Sequence changes in a nanobody directed at a bacterial ABM domain-containing protein

Target, a bacterial ABM domain-containing protein: MSLKLIATLTFPADQQDKAQEVLVELIEKSQADQGCLQYECFAVDKNVAEGEPVPEGDFVVLEEWWDEEALDVHVASEHFQAFLGAFAEGEIGLKIQRLNKLD

Starting nanobody (the binder), numbered sequentially along the chain: EVQLVESGGGLVQPGGSLRLSCAASGFSFALSVIAWFRQAPGKEREGVSGIILLNGITYYADSVKGRFTISSDNAKNTVYLQMNSLRPEDTAVYYCARGFLDGWYTLDPSEYDYWGKGTLVTVSS

The predicted pose of the binder on its target:
């Protein structure tokens, strides 16, 4: 059974442009990873009505992988490691949710 | 197949030290949070310590801070718990558990999807 994930990413407020540039490169290379069925990144829409709470997260990645092993290889890849290395320790906030399809 | 195998439990005197290991396989190690939980007879399972493998950030229950150290060897897919200055109250079956990174550090058992079978630690004279 495939792994369906939502990854929510948060970056320092003063590094948003850098984060977007690094993510665009990561997306293209991740889509080519063996066992990648989906890898699409979206910016969280922060345009909310006055007085409403701003949504959590800066970017969301919709992912699907063949299995845990495919995901593990992706994480070990040069492009994923380069993404992590573009930021100092602890600067990337990452939250992952595993999804189960409703029938 | 996902497996978490604990080892290193045993009998030790108060004030002694013990090192637990958790060997992991069958899942994405780097995107995992690995945590140690313990359960003493007649008590609920409680969180001890955890490590976020992606960035190396660690967290601890207040009762073990300064005595226990969690660490990882990512090349061996193994997490360690160094337990120093052991007390009789530390006697329990120790379990390692895996969850996906959720952005907030937690020792809530419901956040973990895979569990080892446990290793017994007994602290007694």
């Amino acid at each position: 059974m495939s792994l369906k994930l939502i990854a929510t990413l948060t970056f320092p407020a003063d590094q948003q442009d850098k984060a977007q540039e690094v993510l665009v490169e990561l997306i293209e290379k991740s889509q080519a990873d063996q066992g990648c069925l989906q890898y699409e990144c979206f910016a969280v829409d922060k345009n909310v009505a006055e007085g409403e709470p701003v949504p959590e997260g800066d970017f969301v990645v919709l992912e699907e992988w063949w299995d845990e092993e495919a995901l593990d290889v992706h994480v070990a890849s040069e492009h994923f490691q380069a993404f992590l290395g573009a930021f100092a320790e602890g600067e990337i906030g990452l939250k992952i949710q595993r999804l189960n399809k409703l029938d | 197949e996902v497996q978490l195998v604990e080892s290193g439990g045993g009998l030790v005197q108060p004030g002694g030290s013990l090192r637990l290991s958790c060997a992991a396989s069958g899942f994405s190690f780097a995107l995992s949070v690995i945590a140690w939980f313990r359960q003493a007879p007649g008590k609920e399972r409680e969180g001890v310590s955890g490590i976020i493998l992606l960035n190396g950030i660690t967290y601890y229950a207040d009762s073990v801070k300064g005595r226990f150290t969690i660490s990882s060897d990512n090349a061996k897919n193994t997490v360690y718990l160094q337990m120093n200055s052991l007390r009789p109250e530390d006697t329990a079956v120790y379990y390692c558990a895996r969850g996906f990174l959720d952005g907030w550090y937690t020792l809530d058992p419901s956040e973990y999807d895979y569990w080892g079978k446990g290793t017994l630690v007994t602290v007694s004279s």

All structures and binding effects described here were computed, and none was measured.

The first mutant, L101I in CDR3, ranked about level with the starting design, which remained the incumbent. Neither could be placed confidently on the target, so no contacts could be assigned to either of these similarly sized, hydrophobic side chains.

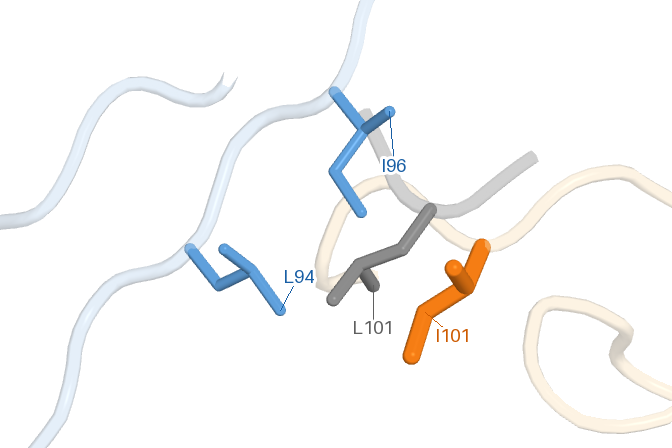
L101I near target Leu94 and Ile96, with the old side chain gray, the new one orange and target residues blue. Dashes in these pictures mark polar contacts in a single prediction; the text goes by what most predictions agree on, which may be fewer bonds.

F100I/D102R scored below the incumbent. The pair removed an aromatic ring from CDR3 and reversed a nearby charge, but without a reliable pose the loss could not be traced to either change.

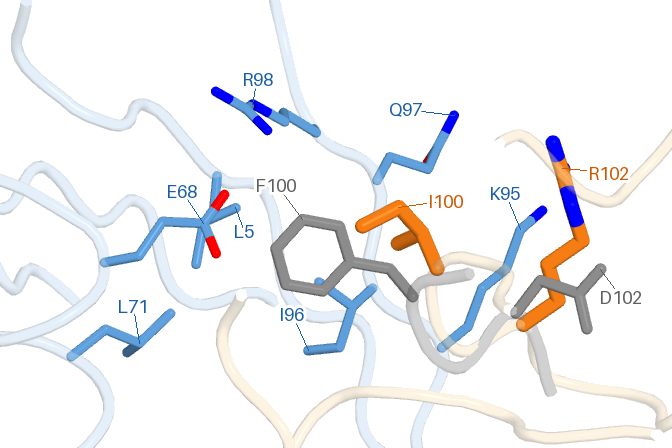
F100I/D102R with target Leu71, Lys95, Ile96 and Arg98.

D102E left the ranking essentially unchanged and was not kept. It preserved the negative charge while lengthening the side chain by one carbon, and the binder's placement stayed uncertain.

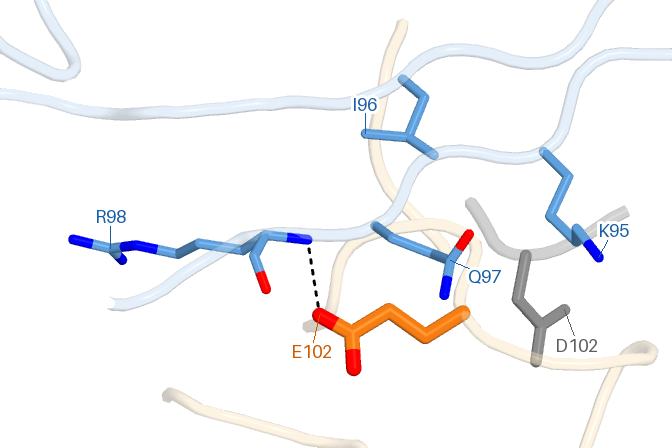
D102E with target Lys95, Ile96, Gln97 and Arg98.

In CDR1, F27Y scored on a par with the incumbent. Adding a hydroxyl to the ring produced no well-defined complex, and the starting sequence was retained.

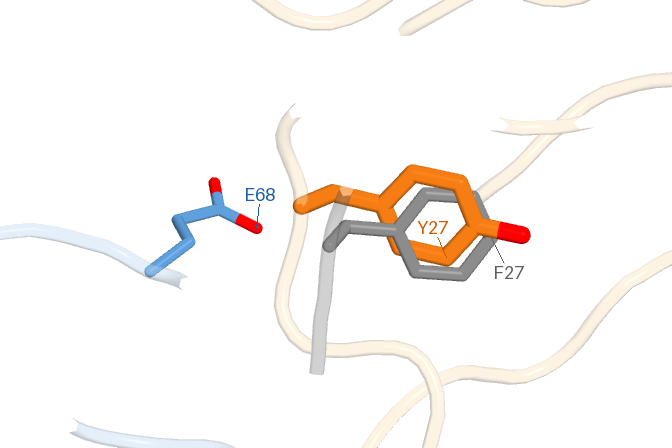
F27Y with target Glu68.

F27T/F100L also made no appreciable difference. It replaced one aromatic residue in CDR1 and one in CDR3 with smaller side chains, in a binder that still had no settled position.

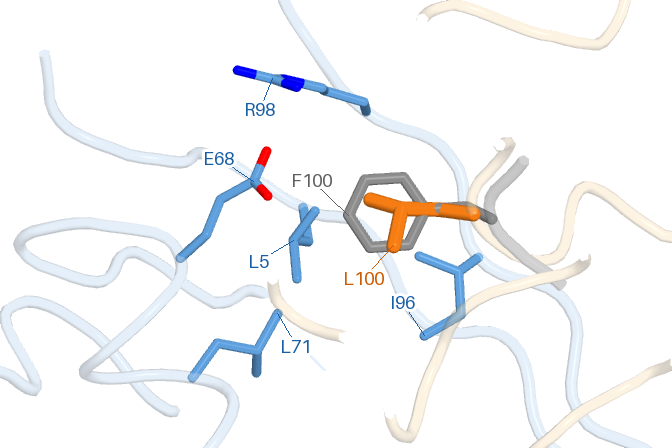
The F100L change with target Leu5, Leu71, Ile96 and Arg98.

S28D/L101Y ranked lower than the incumbent. It put an acid into CDR1 and a bulkier, aromatic residue into CDR3, but there were no dependable contacts to explain the decline.

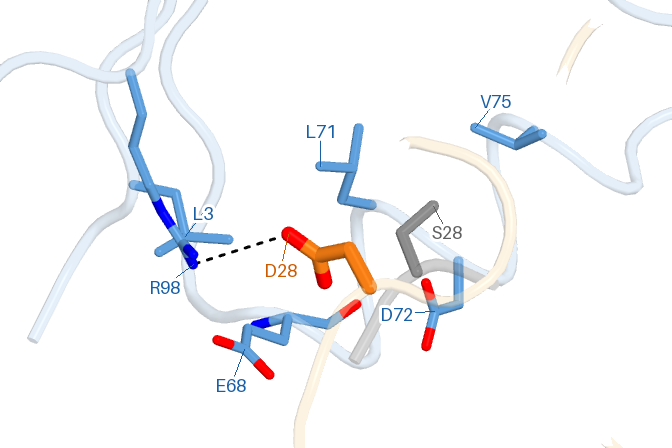
The S28D change with target Glu68, Leu71 and Asp72.

The triple mutant S28D/L31F/N55D was likewise a poorer predicted binder. It added two negative charges across CDR1 and CDR2 and enlarged residue 31. Although it shared S28D with the previous mutant, the accompanying changes and the unresolved pose left the cause open.

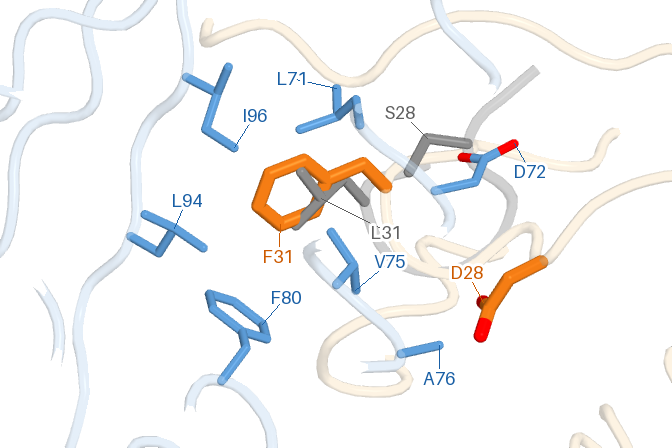
L31F and S28D with target Leu71, Asp72, Val75 and Phe80.

F27R/D102V ranked about the same as the starting design, which stayed in place. Gaining a basic residue and losing an acidic one made the binder more positive without settling it on the target.

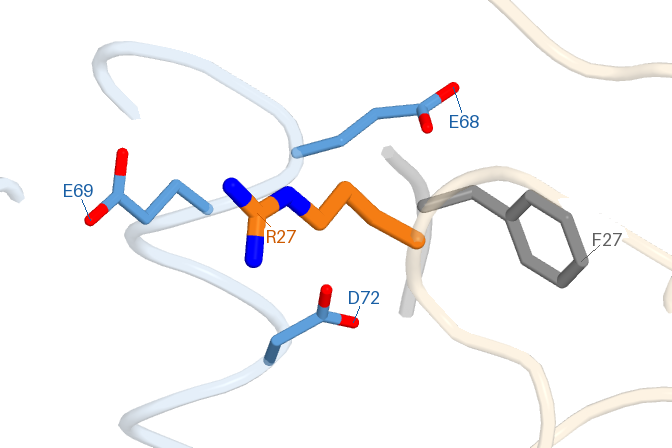
The F27R change with target Glu68, Glu69 and Asp72.

G26A/G103F scored above the starting design and became the incumbent. A confident pose now emerged. In CDR3, the binder's Phe103 lay against target Ile92, Gly93 and Leu94 and formed a backbone-to-backbone hydrogen bond with Leu94. The binder's Leu101 made a similar bond with Ile96, an arrangement that suggested CDR3 was pairing with a target strand.

Replacing glycine with phenylalanine probably supplied a hydrophobic anchor and restricted the loop's flexibility. Ala26 in CDR1 had no consistent target contact, making G103F the likelier contributor, although the two changes were not tested separately.

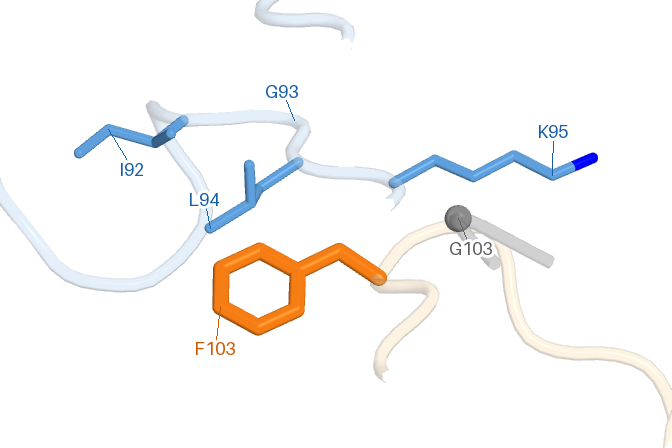
The G103F change with target Ile92, Gly93, Leu94 and Lys95.

With L31R/F100W, the modelled interface deteriorated sharply. In the incumbent, the binder's Leu31 sat against target Leu71, Val75 and Ile96, and its Phe100 against Ile96 and Arg98. The mutant lost that defined pose. A charged arginine seemed ill suited to three aliphatic partners, but this mutant alone could not separate its effect from that of the larger ring at position 100.

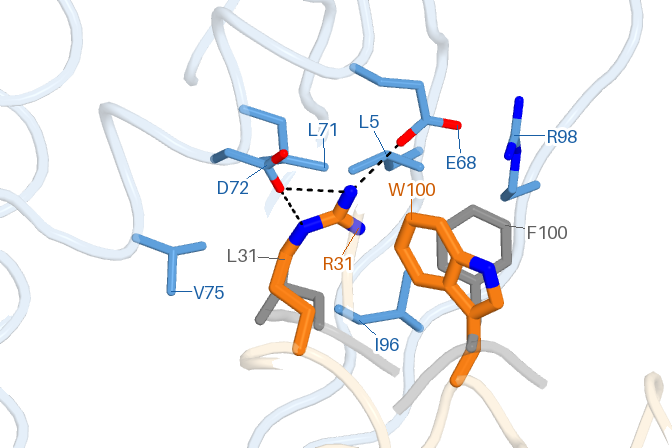
L31R/F100W with target Leu5, Leu71, Val75, Ile96 and Arg98.

F103R on its own ranked lower than the incumbent. The packing on target Ile92, Gly93 and Leu94 and the backbone bond to Leu94 gave way to an uncertain placement. Arginine has the same backbone bonding groups as phenylalanine, so the result implied that the nonpolar ring helped hold this part of CDR3 against the strand.

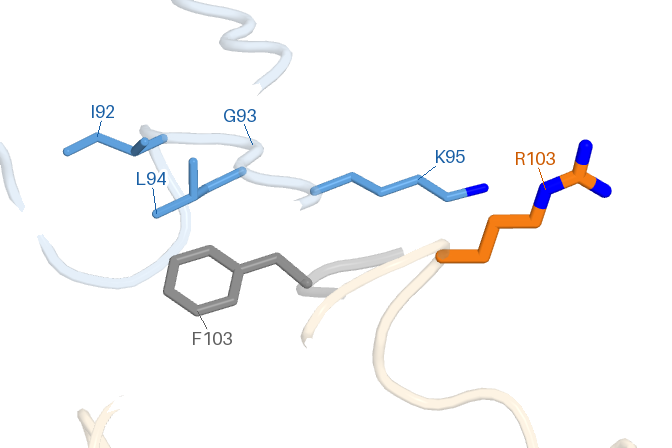
F103R laid onto the earlier design's pose, with target Ile92, Gly93, Leu94 and Lys95.

F100T/F103T was a much poorer predicted binder. The two rings had covered the target from Ile92 to Leu94 and at Ile96 and Arg98, and with both gone no reliable pose remained. Small, polar threonines presumably could not bury as much surface, though the share of each change was unknown.

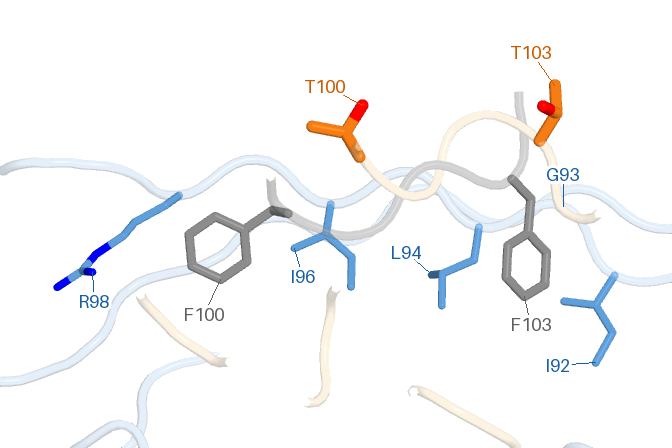
F100T/F103T with target Ile92, Gly93, Leu94, Ile96 and Arg98.

F29R/F100Q also fell far below the incumbent. The binder's Phe29 had made a hydrogen bond from its backbone to target Asp72, while Phe100 had packed against Ile96 and Arg98; the mutant could not be positioned with confidence. Glutamine may have been a poor substitute for the ring, but arginine could also have disturbed the shape of CDR1.

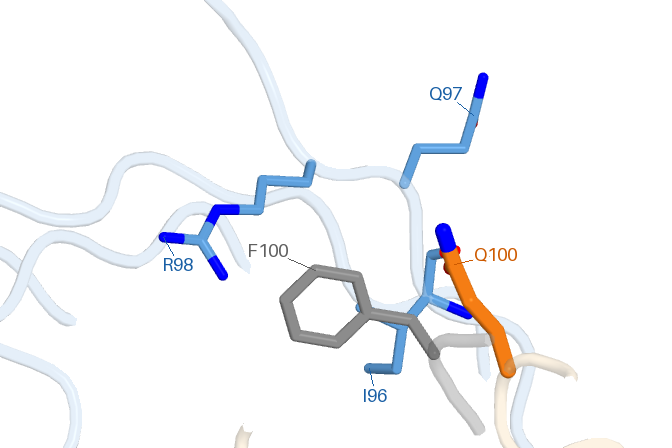
The F100Q change with target Ile96, Gln97 and Arg98.

The modelled interface deteriorated with A30M/L101H. The binder's Ala30 had only grazed target Asp72 and Val75, whereas its Leu101 had rested on Leu94 and Ile96 in addition to bonding with the Ile96 backbone. The pose became uncertain, possibly because histidine was too polar for those partners or because methionine crowded the target helix.

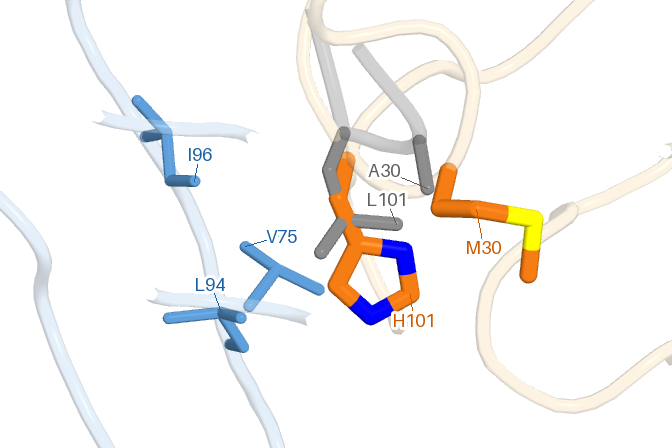
A30M/L101H with target Val75, Leu94 and Ile96.

L31Q/F100L/L101I scored far below the incumbent. All three original residues had touched target Ile96, and the mutant had no dependable pose. Glutamine made position 31 polar, leucine removed the ring at 100, and isoleucine moved the branch point at 101. F100L and L101I had each appeared in a neutral mutant, but against a starting design with no defined interface to lose, so neither could be assumed harmless here.

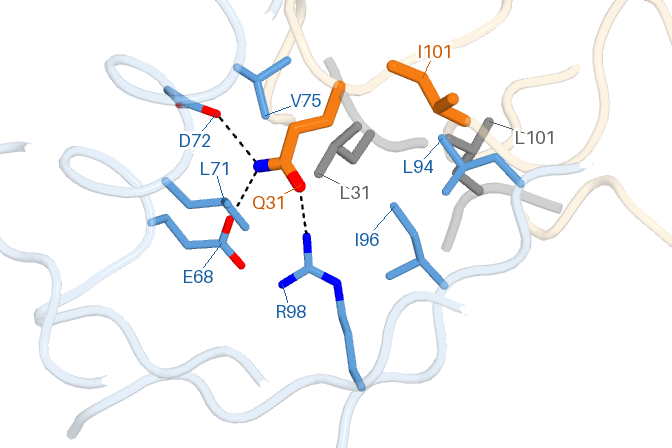
L31Q and L101I with target Leu71, Val75, Leu94 and Ile96.

F100W alone ranked higher and was carried forward. Trp100 kept the phenylalanine's contacts with target Ile96 and Arg98 and also reached Leu5 and Leu71. The larger indole apparently filled more of the surface between the target's strands and helix, outweighing a lost contact between the binder's Leu54 and target Phe80. The result also pointed to L31R as the damaging change in the earlier L31R/F100W mutant.

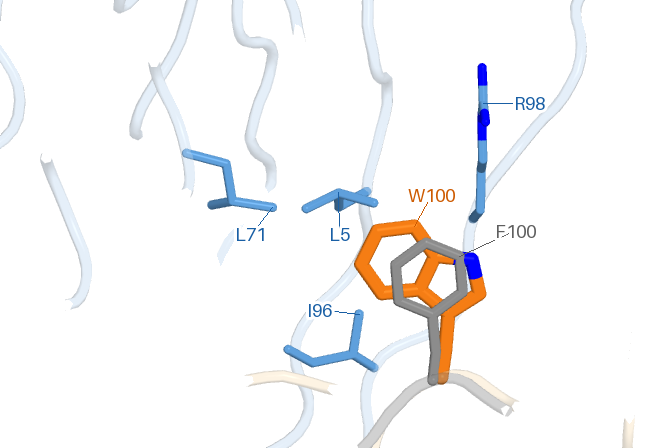
F100W with target Leu5, Leu71, Ile96 and Arg98.

A26G/F29Y was a better predicted binder and replaced the incumbent. The contacts did not explain the gain. In the compared models, binder residue 26 only brushed target Glu68 and residue 29 only brushed Asp72, both before and after, while a hydrogen bond from the binder's Phe27 backbone to Glu68 disappeared. Restoring the original glycine did show that Ala26 was not needed to maintain the pose.

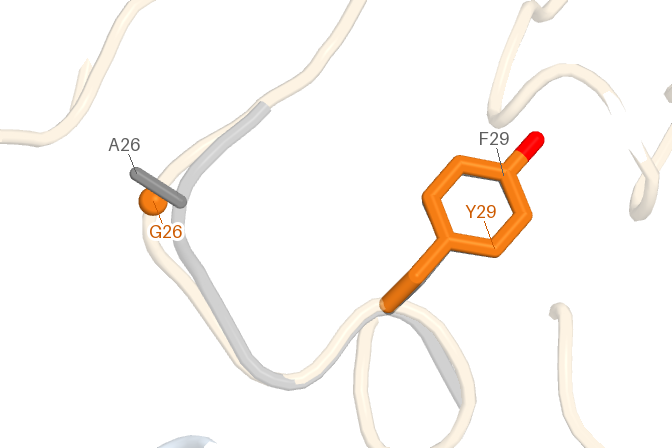
A26G/F29Y, with no target residue close enough to be drawn.

The modelled interface improved with A30G/L53A/W104D, which became the incumbent. Gly30 in CDR1 made only light contact with target Asp72 and Val75, and position 53 in CDR2 had no lasting contact as either leucine or alanine. In CDR3, Trp104 had packed on target Thr10, Gly93, Leu94 and Lys95, but Asp104 had no consistent partner.

Elsewhere, the binder's Leu54 regained target Phe80 and its Leu31 lost Ile96. The three smaller residues may have let the loops settle differently, but the contacts gave no clear explanation and no single change could be credited.

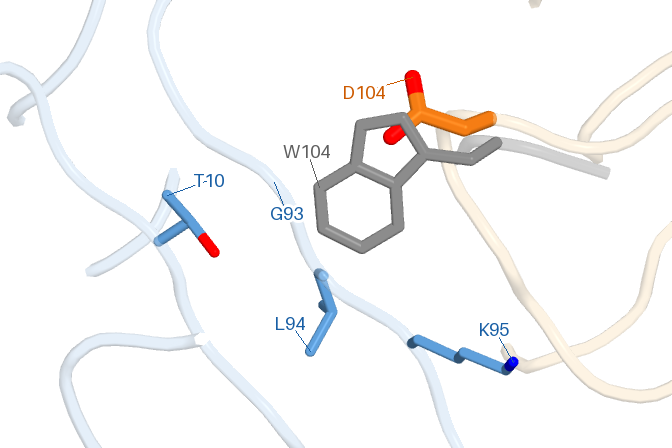
The W104D change with target Thr10, Gly93, Leu94 and Lys95.

S28D/G30A/D102L ranked far lower and was discarded. The binder's Ser28 had hydrogen-bonded to target Asp72, touched Leu71 and bonded through its backbone to Glu68, while its Asp102 had lain against Lys95. The mutant had no trustworthy pose. Asp28 would bring a negative charge close to two target acids, and Leu102 would remove one beside a lysine. Either could have hurt, whereas the lightly contacting position 30 had held alanine in earlier, well-defined complexes.

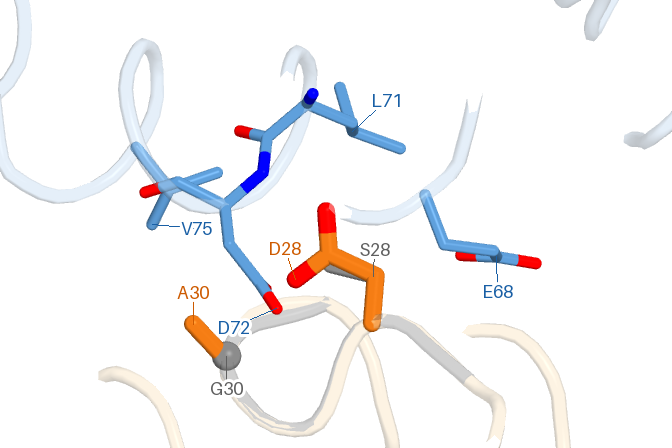
S28D and G30A laid onto the earlier design's pose, with target Glu68, Leu71, Asp72 and Val75.

The best design overall was therefore the incumbent established by A30G/L53A/W104D. It carried F29Y/A30G/L53A/F100W/G103F/W104D relative to the starting nanobody, ranked far above it and had a confidently predicted interface.

Final sequence: EVQLVESGGGLVQPGGSLRLSCAASGFSYGLSVIAWFRQAPGKEREGVSGIIALNGITYYADSVKGRFTISSDNAKNTVYLQMNSLRPEDTAVYYCARGWLDFDYTLDPSEYDYWGKGTLVTVSS

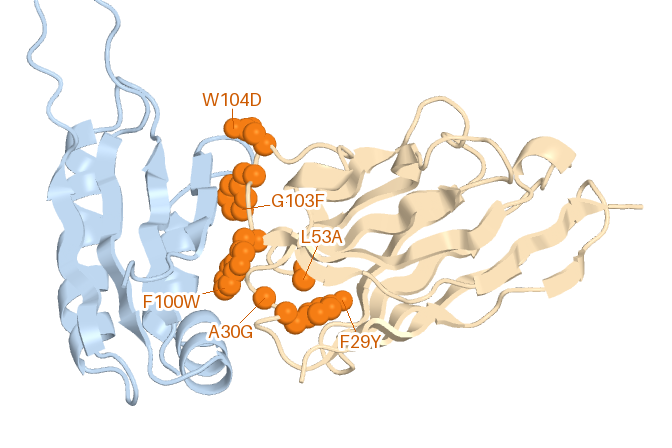
The final complex, with the target pale blue, the binder pale orange and side chains that differ from the start as orange spheres.

Taken together, the predictions favored a CDR3 that ran along the target from Ile92 to Arg98, with backbone hydrogen bonds from binder Leu101 to Ile96 and from binder Phe103 to Leu94. The best-supported side chains were tryptophan at 100, reaching target Leu5, Leu71, Ile96 and Arg98, and phenylalanine at 103, covering Ile92 to Leu94. Between them, Leu101 provided hydrophobic packing and Asp102 sat beside target Lys95, although a need for that negative charge was not established.

On the target's helices, the models favored nonpolar binder residues, with Leu31 against Leu71 and Val75 and Leu54 against Phe80 and Leu84, together with a small, neutral hydrogen-bonding residue such as Ser28 beside Glu68 and Asp72. They argued against arginine at binder positions 31 and 103. Less directly, from combined changes, they also disfavored smaller or polar residues at 100, polar residues at 31, 101 and 103, and an acid at 28. Bulk was not favored everywhere, as the best design did without the tryptophan at 104.